# Side-chain changes in a minibinder against a Flavobacterium nucleotidyltransferase

The starting design was an 84-residue minibinder modelled with its first and third helices against a largely helical surface of a Flavobacterium nucleotidyltransferase.

Target sequence: MENQDIRWKQRFQHFVNAFKQLKNAKQLKSERAFTELELQGVIQAFEVSQELSWKVMKDFLEEQGKTDLFGSKNAVKEAFNVGLILNGEIWLEMIKSRNITSHIYDQTEVLAILEIILNDYFPVFIGFEEKMKTYL

Starting binder sequence: MDNRVGLVRAIVRRLEQYLAEGIPDPETRRAAEELLPRARRLLREAERIAGAGREPTAGEVASVDAELARIARIDFDIYLKLNQ

Here is the predicted structure of the unmutated complex.
């Protein structure tokens, strides 16, 4: 059983580690308001989790023999087509949000996107994590 | 069940946003207008099951998952038309 060196599995471990920060943020939000430093940390955890997740999709699908998966949008669309993910719209919206977050410095904007991340995007990360675990 | 509630709620929120912003194509707008009450009904059902204070039955989970899959396909089709 020598599957531990498979590219998508190695990248998936990095995703699990990054997503743990979002899980911690979700728990913390239920207890108190975020500090300014914590807000930036949550944004960064989202950015890393989003980037790693679509790359895991790409690596997994390429192992399954898919070709021509150029970029995050195509990887997400194909992942939806084969049933790896359910909320294809939300996954594509996360790509747009990730592109915007690198330019957000206004605290009002940070708080708005943080609400979207923890309420709308978080469940699809949970579902993705659970689904990919079934392939380990 | 809590995660499924989140998945459905996200679809409801995005459909509400699209309709509030306006959908130019009449066919796509009609599809969104028809999907939204269906997604809201699933959300209420998922919330009821999650709030029952007991483990959901296998039948309840299967029913929610089947309807969620159907709604998610329609939602994705709408999204792709809006972003062509």
């Amino acid at each position: 059983m020598e599957n531990q060196d498979i590219r998508w599995k190695q990248r998936f471990q990095h995703f699990v580690n990054a997503f743990k920060q979002l899980k911690n943020a979700k728990q913390l939000k239920s207890e108190r308001a975020f500090t300014e430093l914590e807000l930036q940390g949550v944004i960064q955890a989202f950015e890393v989790s989003q980037e790693l997740s679509w790359k895991v999709m790409k690596d997994f699908l390429e192992e399954q023999g898919k070709t021509d998966l150029f970029g995050s949008k195509n990887a997400v669309k194909e992942a939806f087509n084969v049933g790896l993910i359910l909320n294809g719209e939300i996954w594509l919206e996360m790509i747009k949000s990730r592109n915007i977050t690198s330019h957000i410095y206004d605290q009002t904007e940070v708080l708005a996107i943080l609400e979207i991340i923890l309420n709308d995007y978080f469940p699809v990360f949970i579902g993705f994590e659970e689904k990919m675990k079934t392939y380990l | 069940m809590d995660n499924r509630v989140g998945l459905v709620r996200a679809i409801v929120r995005r459909l509400e946003q699209y309709l509030a912003e306006g959908i130019p194509d009449p066919e796509t707008r009609r599809a969104a207008e028809e999907l939204l009450p269906r997604a809201r009904r699933l959300l209420r059902e998922a919330e009821r099951i999650a709030g029952a204070g007991r483990e959901p039955t296998a039948g309840e989970v299967a029913s929610v998952d089947a309807e969620l899959a159907r709604i998610a396909r329609i939602d994705f089709d709408i999204y792709l038309k809006l972003n062509q």

On binder helix 1, Asn3 and Leu7 lay against the patch around target Pro123, while Arg13 and Arg14 formed salt bridges with target Asp120, Glu89 and Glu93. On helix 3, Phe76 and Tyr79 covered the surface around target Leu92, Asp75 sat near target Glu89, and Asn83 hydrogen-bonded to target Lys96.

All structures and binding outcomes here were computed, and none was tested experimentally. Each mutant was made from and compared with the template, meaning the best design up to that point.

## Phenylalanine in place of Leu80

The mutant with phenylalanine in place of Leu80 was predicted to bind less tightly than the template. This helix 3 leucine had only grazed target Lys77 and Leu92. The rigid ring may have been hard to accommodate, but the mutant gave no reliable pose in which to check this.

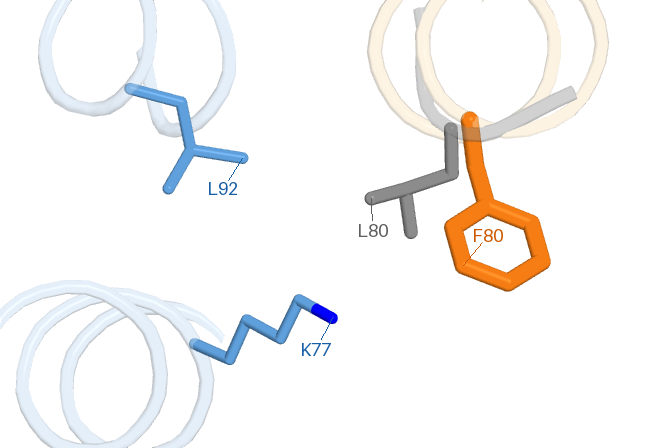
Phenylalanine in place of binder Leu80 near target Lys77 and Leu92, with the old side chain gray, the new one orange and target residues blue. In every panel, a dashed line is a polar contact in that particular model; the description keeps to bonds found in a majority of the models.

## Tyrosines in place of Ala72 and Phe76

With tyrosines in place of Ala72 and Phe76, computed binding decreased. On helix 3, Ala72 had lightly touched target Phe80 and Leu86, whereas Phe76 had packed against target Phe80, Gly88, Glu89 and Leu92. The mutant could not be placed with confidence, and neither change could be blamed individually.

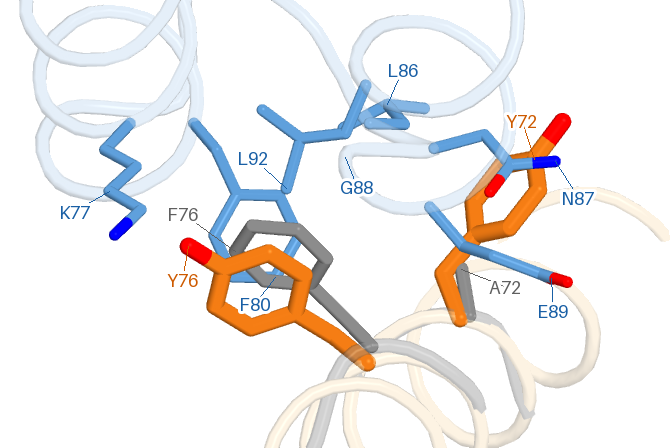
Tyrosines in place of binder Ala72 and Phe76, with target Phe80, Leu86, Glu89 and Leu92.

## Isoleucine in place of Tyr79

With isoleucine in place of Tyr79, predicted affinity sank far below the template's, and the pose was uncertain. The tyrosine had rested on target Glu89, Leu92 and Glu93 and hydrogen-bonded to Glu93 and Lys96. Isoleucine, shorter and without a hydroxyl, presumably could not serve this partly greasy, partly charged surface.

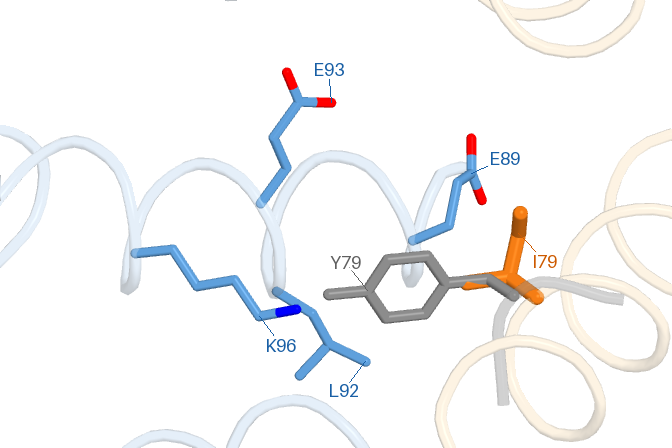
Isoleucine in place of binder Tyr79, with target Glu89, Leu92, Glu93 and Lys96.

## Glutamate in place of Asn83

Glutamate in place of Asn83 left the binder's modelled hold essentially unchanged. The hydrogen bond from helix 3 to target Lys96 became a salt bridge, but the new negative charge also lay near target Glu93, and attraction and repulsion may have cancelled. Binder Ala10 also lost contact with target Ile90. The change was not kept.

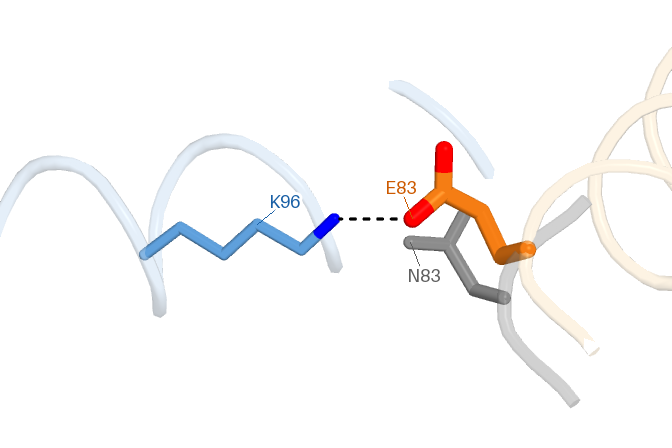
Glutamate in place of binder Asn83, with target Lys96.

## Glutamate in place of Phe76

When the binder carried glutamate in place of Phe76, its expected affinity fell sharply. No dependable pose emerged. The change probably removed nonpolar packing against target Phe80, Gly88 and Leu92 while bringing a carboxylate close to target Glu89.

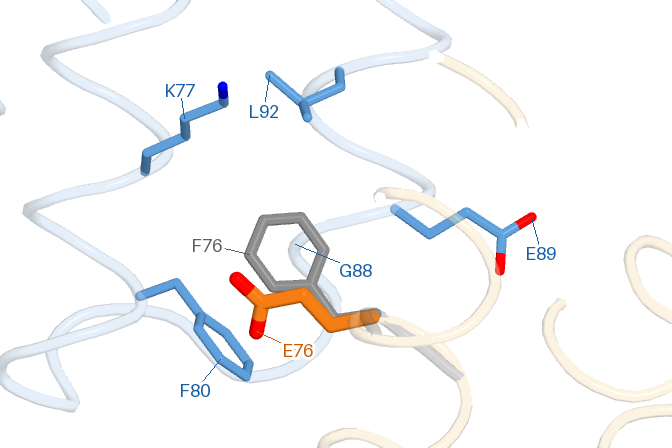
Glutamate in place of binder Phe76, laid onto the template's pose, with target Phe80, Gly88, Glu89 and Leu92.

## Serine in place of Arg13

Serine in place of Arg13 gave a poorer predicted binder. The arginine had reached from helix 1 to pack against target Asp120 and form a salt bridge with it. A short, neutral serine would be unlikely to do either, although the mutant's placement was too uncertain to show this.

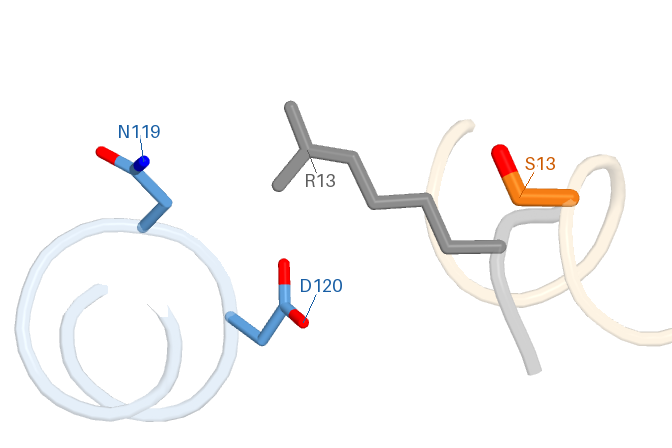
Serine in place of binder Arg13, with target Asn119 and Asp120.

## Glutamate in place of Asn3 and aspartate in place of Leu7

The mutant with glutamate in place of Asn3 and aspartate in place of Leu7 was predicted to bind far less tightly, and its pose was unresolved. Asn3 had hydrogen-bonded to the backbone of target Pro123 and packed against Pro123 and Ile126. Leu7 had covered target Pro123 and Val124, with a backbone hydrogen bond to Asn87. Carboxylates plausibly suited this nonpolar patch poorly, but their separate effects were unknown.

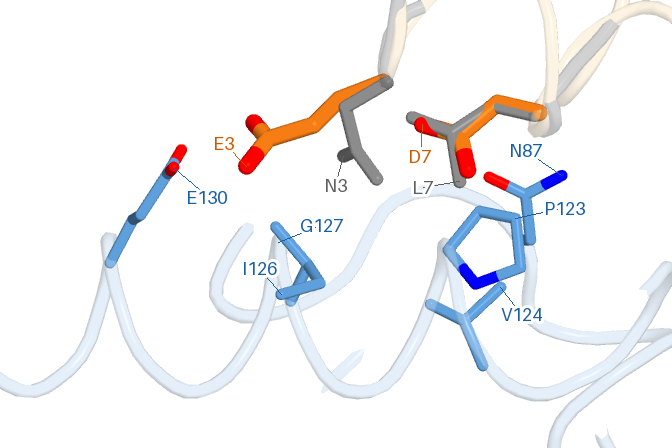
Glutamate and aspartate in place of binder Asn3 and Leu7, laid onto the template's pose, with target Asn87, Pro123, Val124 and Ile126.

## Histidine in place of Gly6

With histidine in place of Gly6, computed binding increased. Glycine had scarcely reached target Pro123, whereas histidine packed against it. The added contact may have helped, as may removing a flexible glycine from helix 1. Binder Ala10 lost its contact with target Ile90, and Arg14 lost its salt bridge to target Glu89 and its packing on Glu93. This mutant became the template.

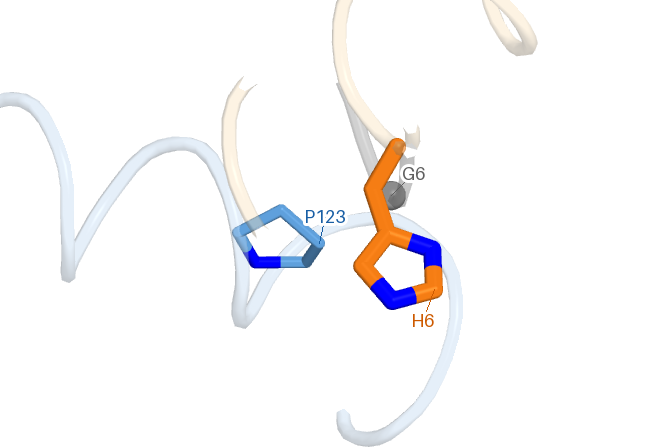
Histidine in place of binder Gly6, with target Pro123.

## Glutamate in place of Ala69

With glutamate in place of Ala69, predicted affinity stayed about level with the template's. Both side chains merely brushed target Leu86, suggesting that this helix 3 position lay at the rim of the interface, where a charge could remain in solvent. The template was retained.

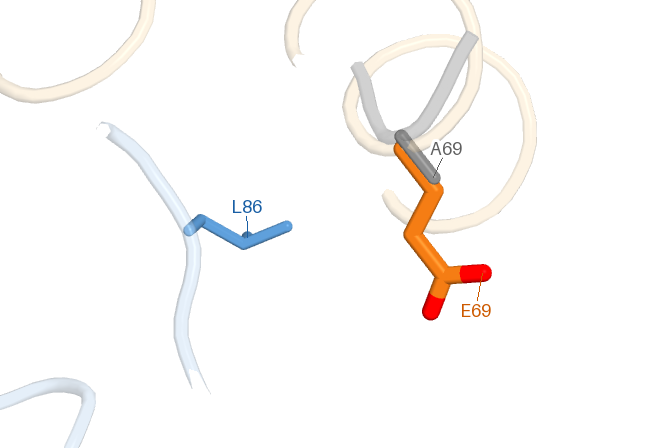
Glutamate in place of binder Ala69, with target Leu86.

## Lysine in place of Leu68

Lysine in place of Leu68 made the modelled hold much weaker. In the template, this helix 3 leucine had packed against Leu86 in a target loop. A charged side chain probably disrupted that hydrophobic contact or the binder's own packing, but no trustworthy pose was available to distinguish the two.

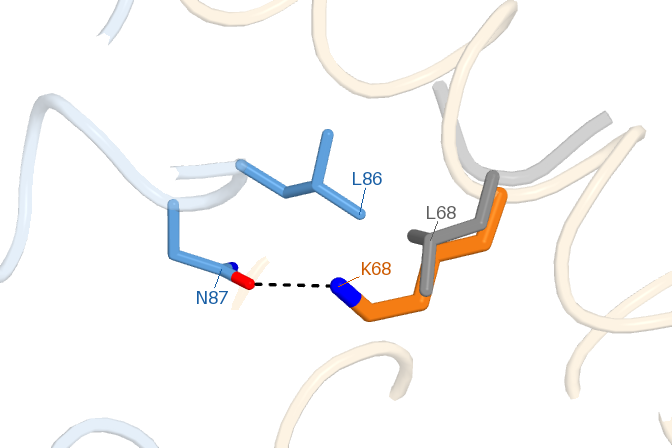
Lysine in place of binder Leu68, with target Leu86 and Asn87.

## Leucine in place of Asp75

When the binder carried leucine in place of Asp75, its expected affinity rose substantially. The aspartate had held a negative charge beside target Glu89. Leucine packed against that glutamate instead, so relief of repulsion was the likely explanation.

Binder Arg14 gave up its packing on target Glu89 and formed salt bridges with Glu93 and Asp120. Binder Leu7 lost contact with target Asn87, and Tyr79 lost its hydrogen bond to target Glu93. Leu75 joined His6 in the template.

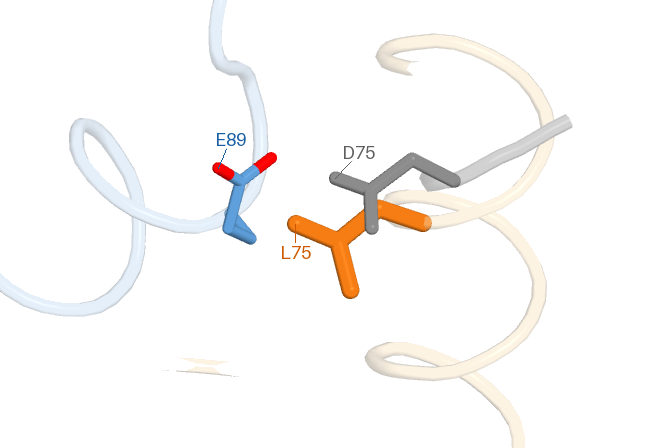
Leucine in place of binder Asp75, with target Glu89.

## Tyrosine in place of Ala72

Tyrosine in place of Ala72, this time alone, made no appreciable difference to predicted binding. The ring packed against target Leu86 and Asn87, where alanine had made only glancing contact with the target. Binder Arg14 traded its salt bridge with target Asp120 for one with Glu89. Binder Tyr18 gained a hydrogen bond to target Glu89, and Arg13 one to the backbone of target Asn119, while Phe76 lost contact with target Lys77. Gains and losses apparently balanced, and the template stood.

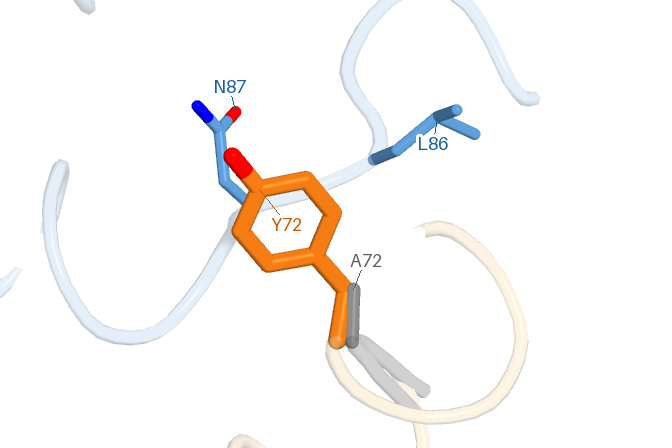
Tyrosine in place of binder Ala72, with target Leu86 and Asn87.

## Histidine in place of Tyr18

The mutant with histidine in place of Tyr18 was predicted to bind less tightly than the template. This helix 1 tyrosine had hardly touched target Glu89, whereas histidine packed against it and formed a hydrogen bond, and binder Arg14 also gained packing there. These added contacts did not explain the decline.

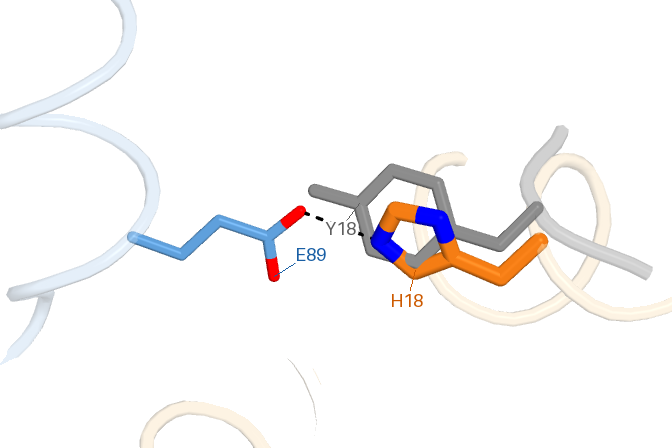
Histidine in place of binder Tyr18, with target Glu89.

## Isoleucine in place of His6 and tryptophan in place of Arg73

With isoleucine in place of His6 and tryptophan in place of Arg73, computed binding decreased steeply, and no convincing pose was found. His6 had rested on target Pro123, while Arg73, on helix 3, had packed against target Phe80 and hydrogen-bonded to Asn81. Either the branched isoleucine or the bulky indole might have fitted badly, and their effects could not be separated.

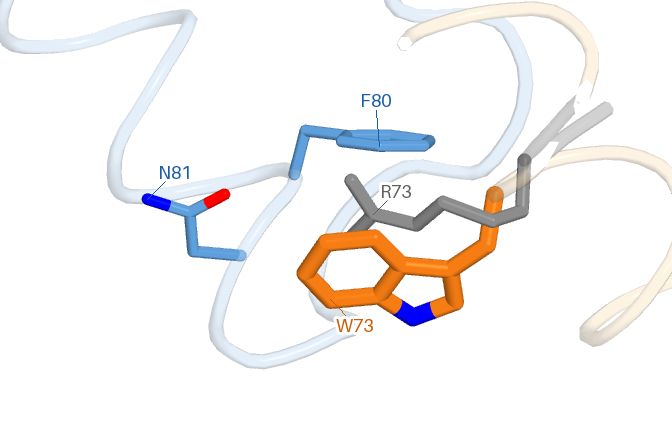
Tryptophan in place of binder Arg73, with target Phe80 and Asn81.

## Alanine in place of His6 and tyrosine in place of Ala72

With alanine in place of His6 and tyrosine in place of Ala72, predicted affinity rose above the template's. Ala6 still packed against target Pro123, and Tyr72 lay on target Leu86 and Asn87. Binder Arg14 again moved from target Asp120 to Glu89, Tyr18 hydrogen-bonded to that glutamate, and Phe76 lost contact with target Lys77.

Because Tyr72 alone had been neutral, the gain pointed to Ala6, at least alongside Tyr72. The contacts offered little explanation, though alanine's strong helix preference may have contributed. Both changes entered the template.

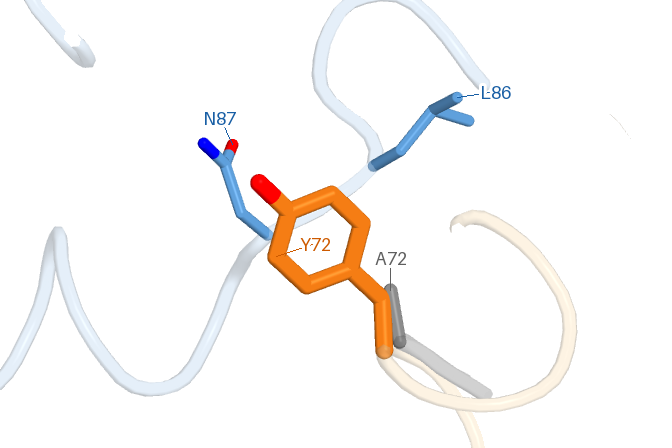
Tyrosine in place of binder Ala72, with target Leu86 and Asn87.

## Arginine in place of Tyr18 and tyrosine in place of Phe76

Arginine in place of Tyr18, together with tyrosine in place of Phe76, left the modelled hold about the same. Arg18 replaced the tyrosine's hydrogen bond to target Glu89 with salt bridges to Glu89 and Glu93. Tyr76 still covered target Phe80, Gly88 and Leu92, but it no longer packed on Glu89, and neither did binder Arg14 or Leu75. Binder Tyr79 also lost its hydrogen bond to target Glu93. These losses may have offset the salt bridges, and neither change was kept.

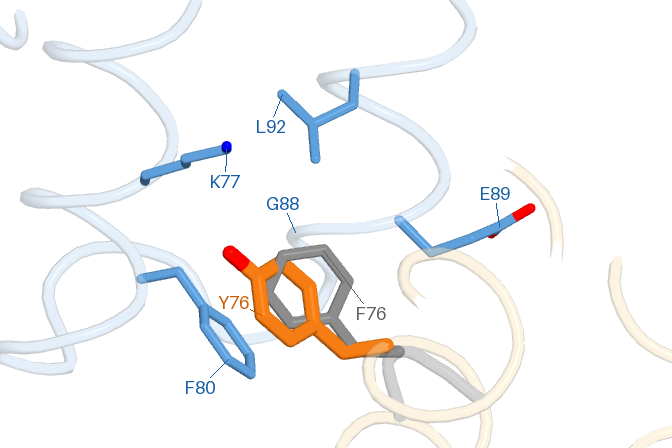
Tyrosine in place of binder Phe76, with target Phe80, Gly88, Glu89 and Leu92.

## The final design

The best design overall carried alanine in place of Gly6, tyrosine in place of Ala72 and leucine in place of Asp75. It was predicted to bind far better than the starting design, with a confidently modelled interface.

Final binder sequence: MDNRVALVRAIVRRLEQYLAEGIPDPETRRAAEELLPRARRLLREAERIAGAGREPTAGEVASVDAELARIYRILFDIYLKLNQ

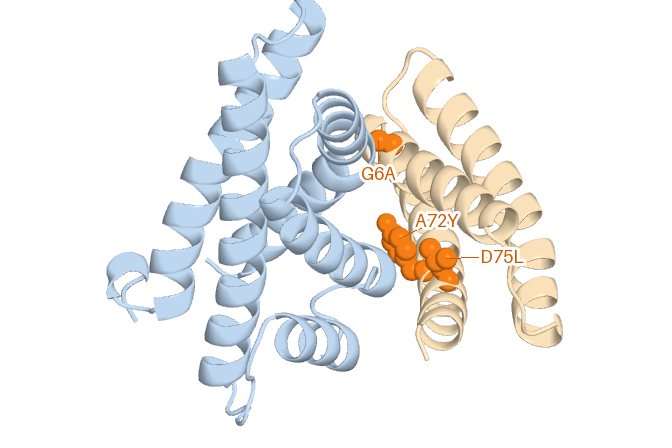
The final complex, with the target pale blue, the binder pale orange and side chains that differ from the start shown as orange spheres.

## What the predictions favored

On helix 3, the predictions favored an aromatic ring at binder position 76 against target Phe80 and Leu92, and Tyr79 reaching target Glu93 and Lys96. They also favored leucine at position 68, and leucine over aspartate at position 75, beside target Glu89. Tyr72 against the target's Leu86 loop was tolerated but brought no gain alone.

On helix 1, the preferred designs covered the target's Pro123 patch with the uncharged Asn3, Ala6 and Leu7. Arg13 supplied positive charge opposite target Asp120, and Arg14, which was never changed, paired with nearby acidic target residues. Tyrosine was preferred to histidine at position 18.

The predictions argued against placing charges on the nonpolar patches, putting carboxylates beside target Glu89, shortening binder Arg13 or Tyr79, and enlarging binder Leu80. Additional hydrogen bonds or salt bridges did not reliably improve predicted binding, and the clearest gain came from replacing a like charge with a nonpolar side chain.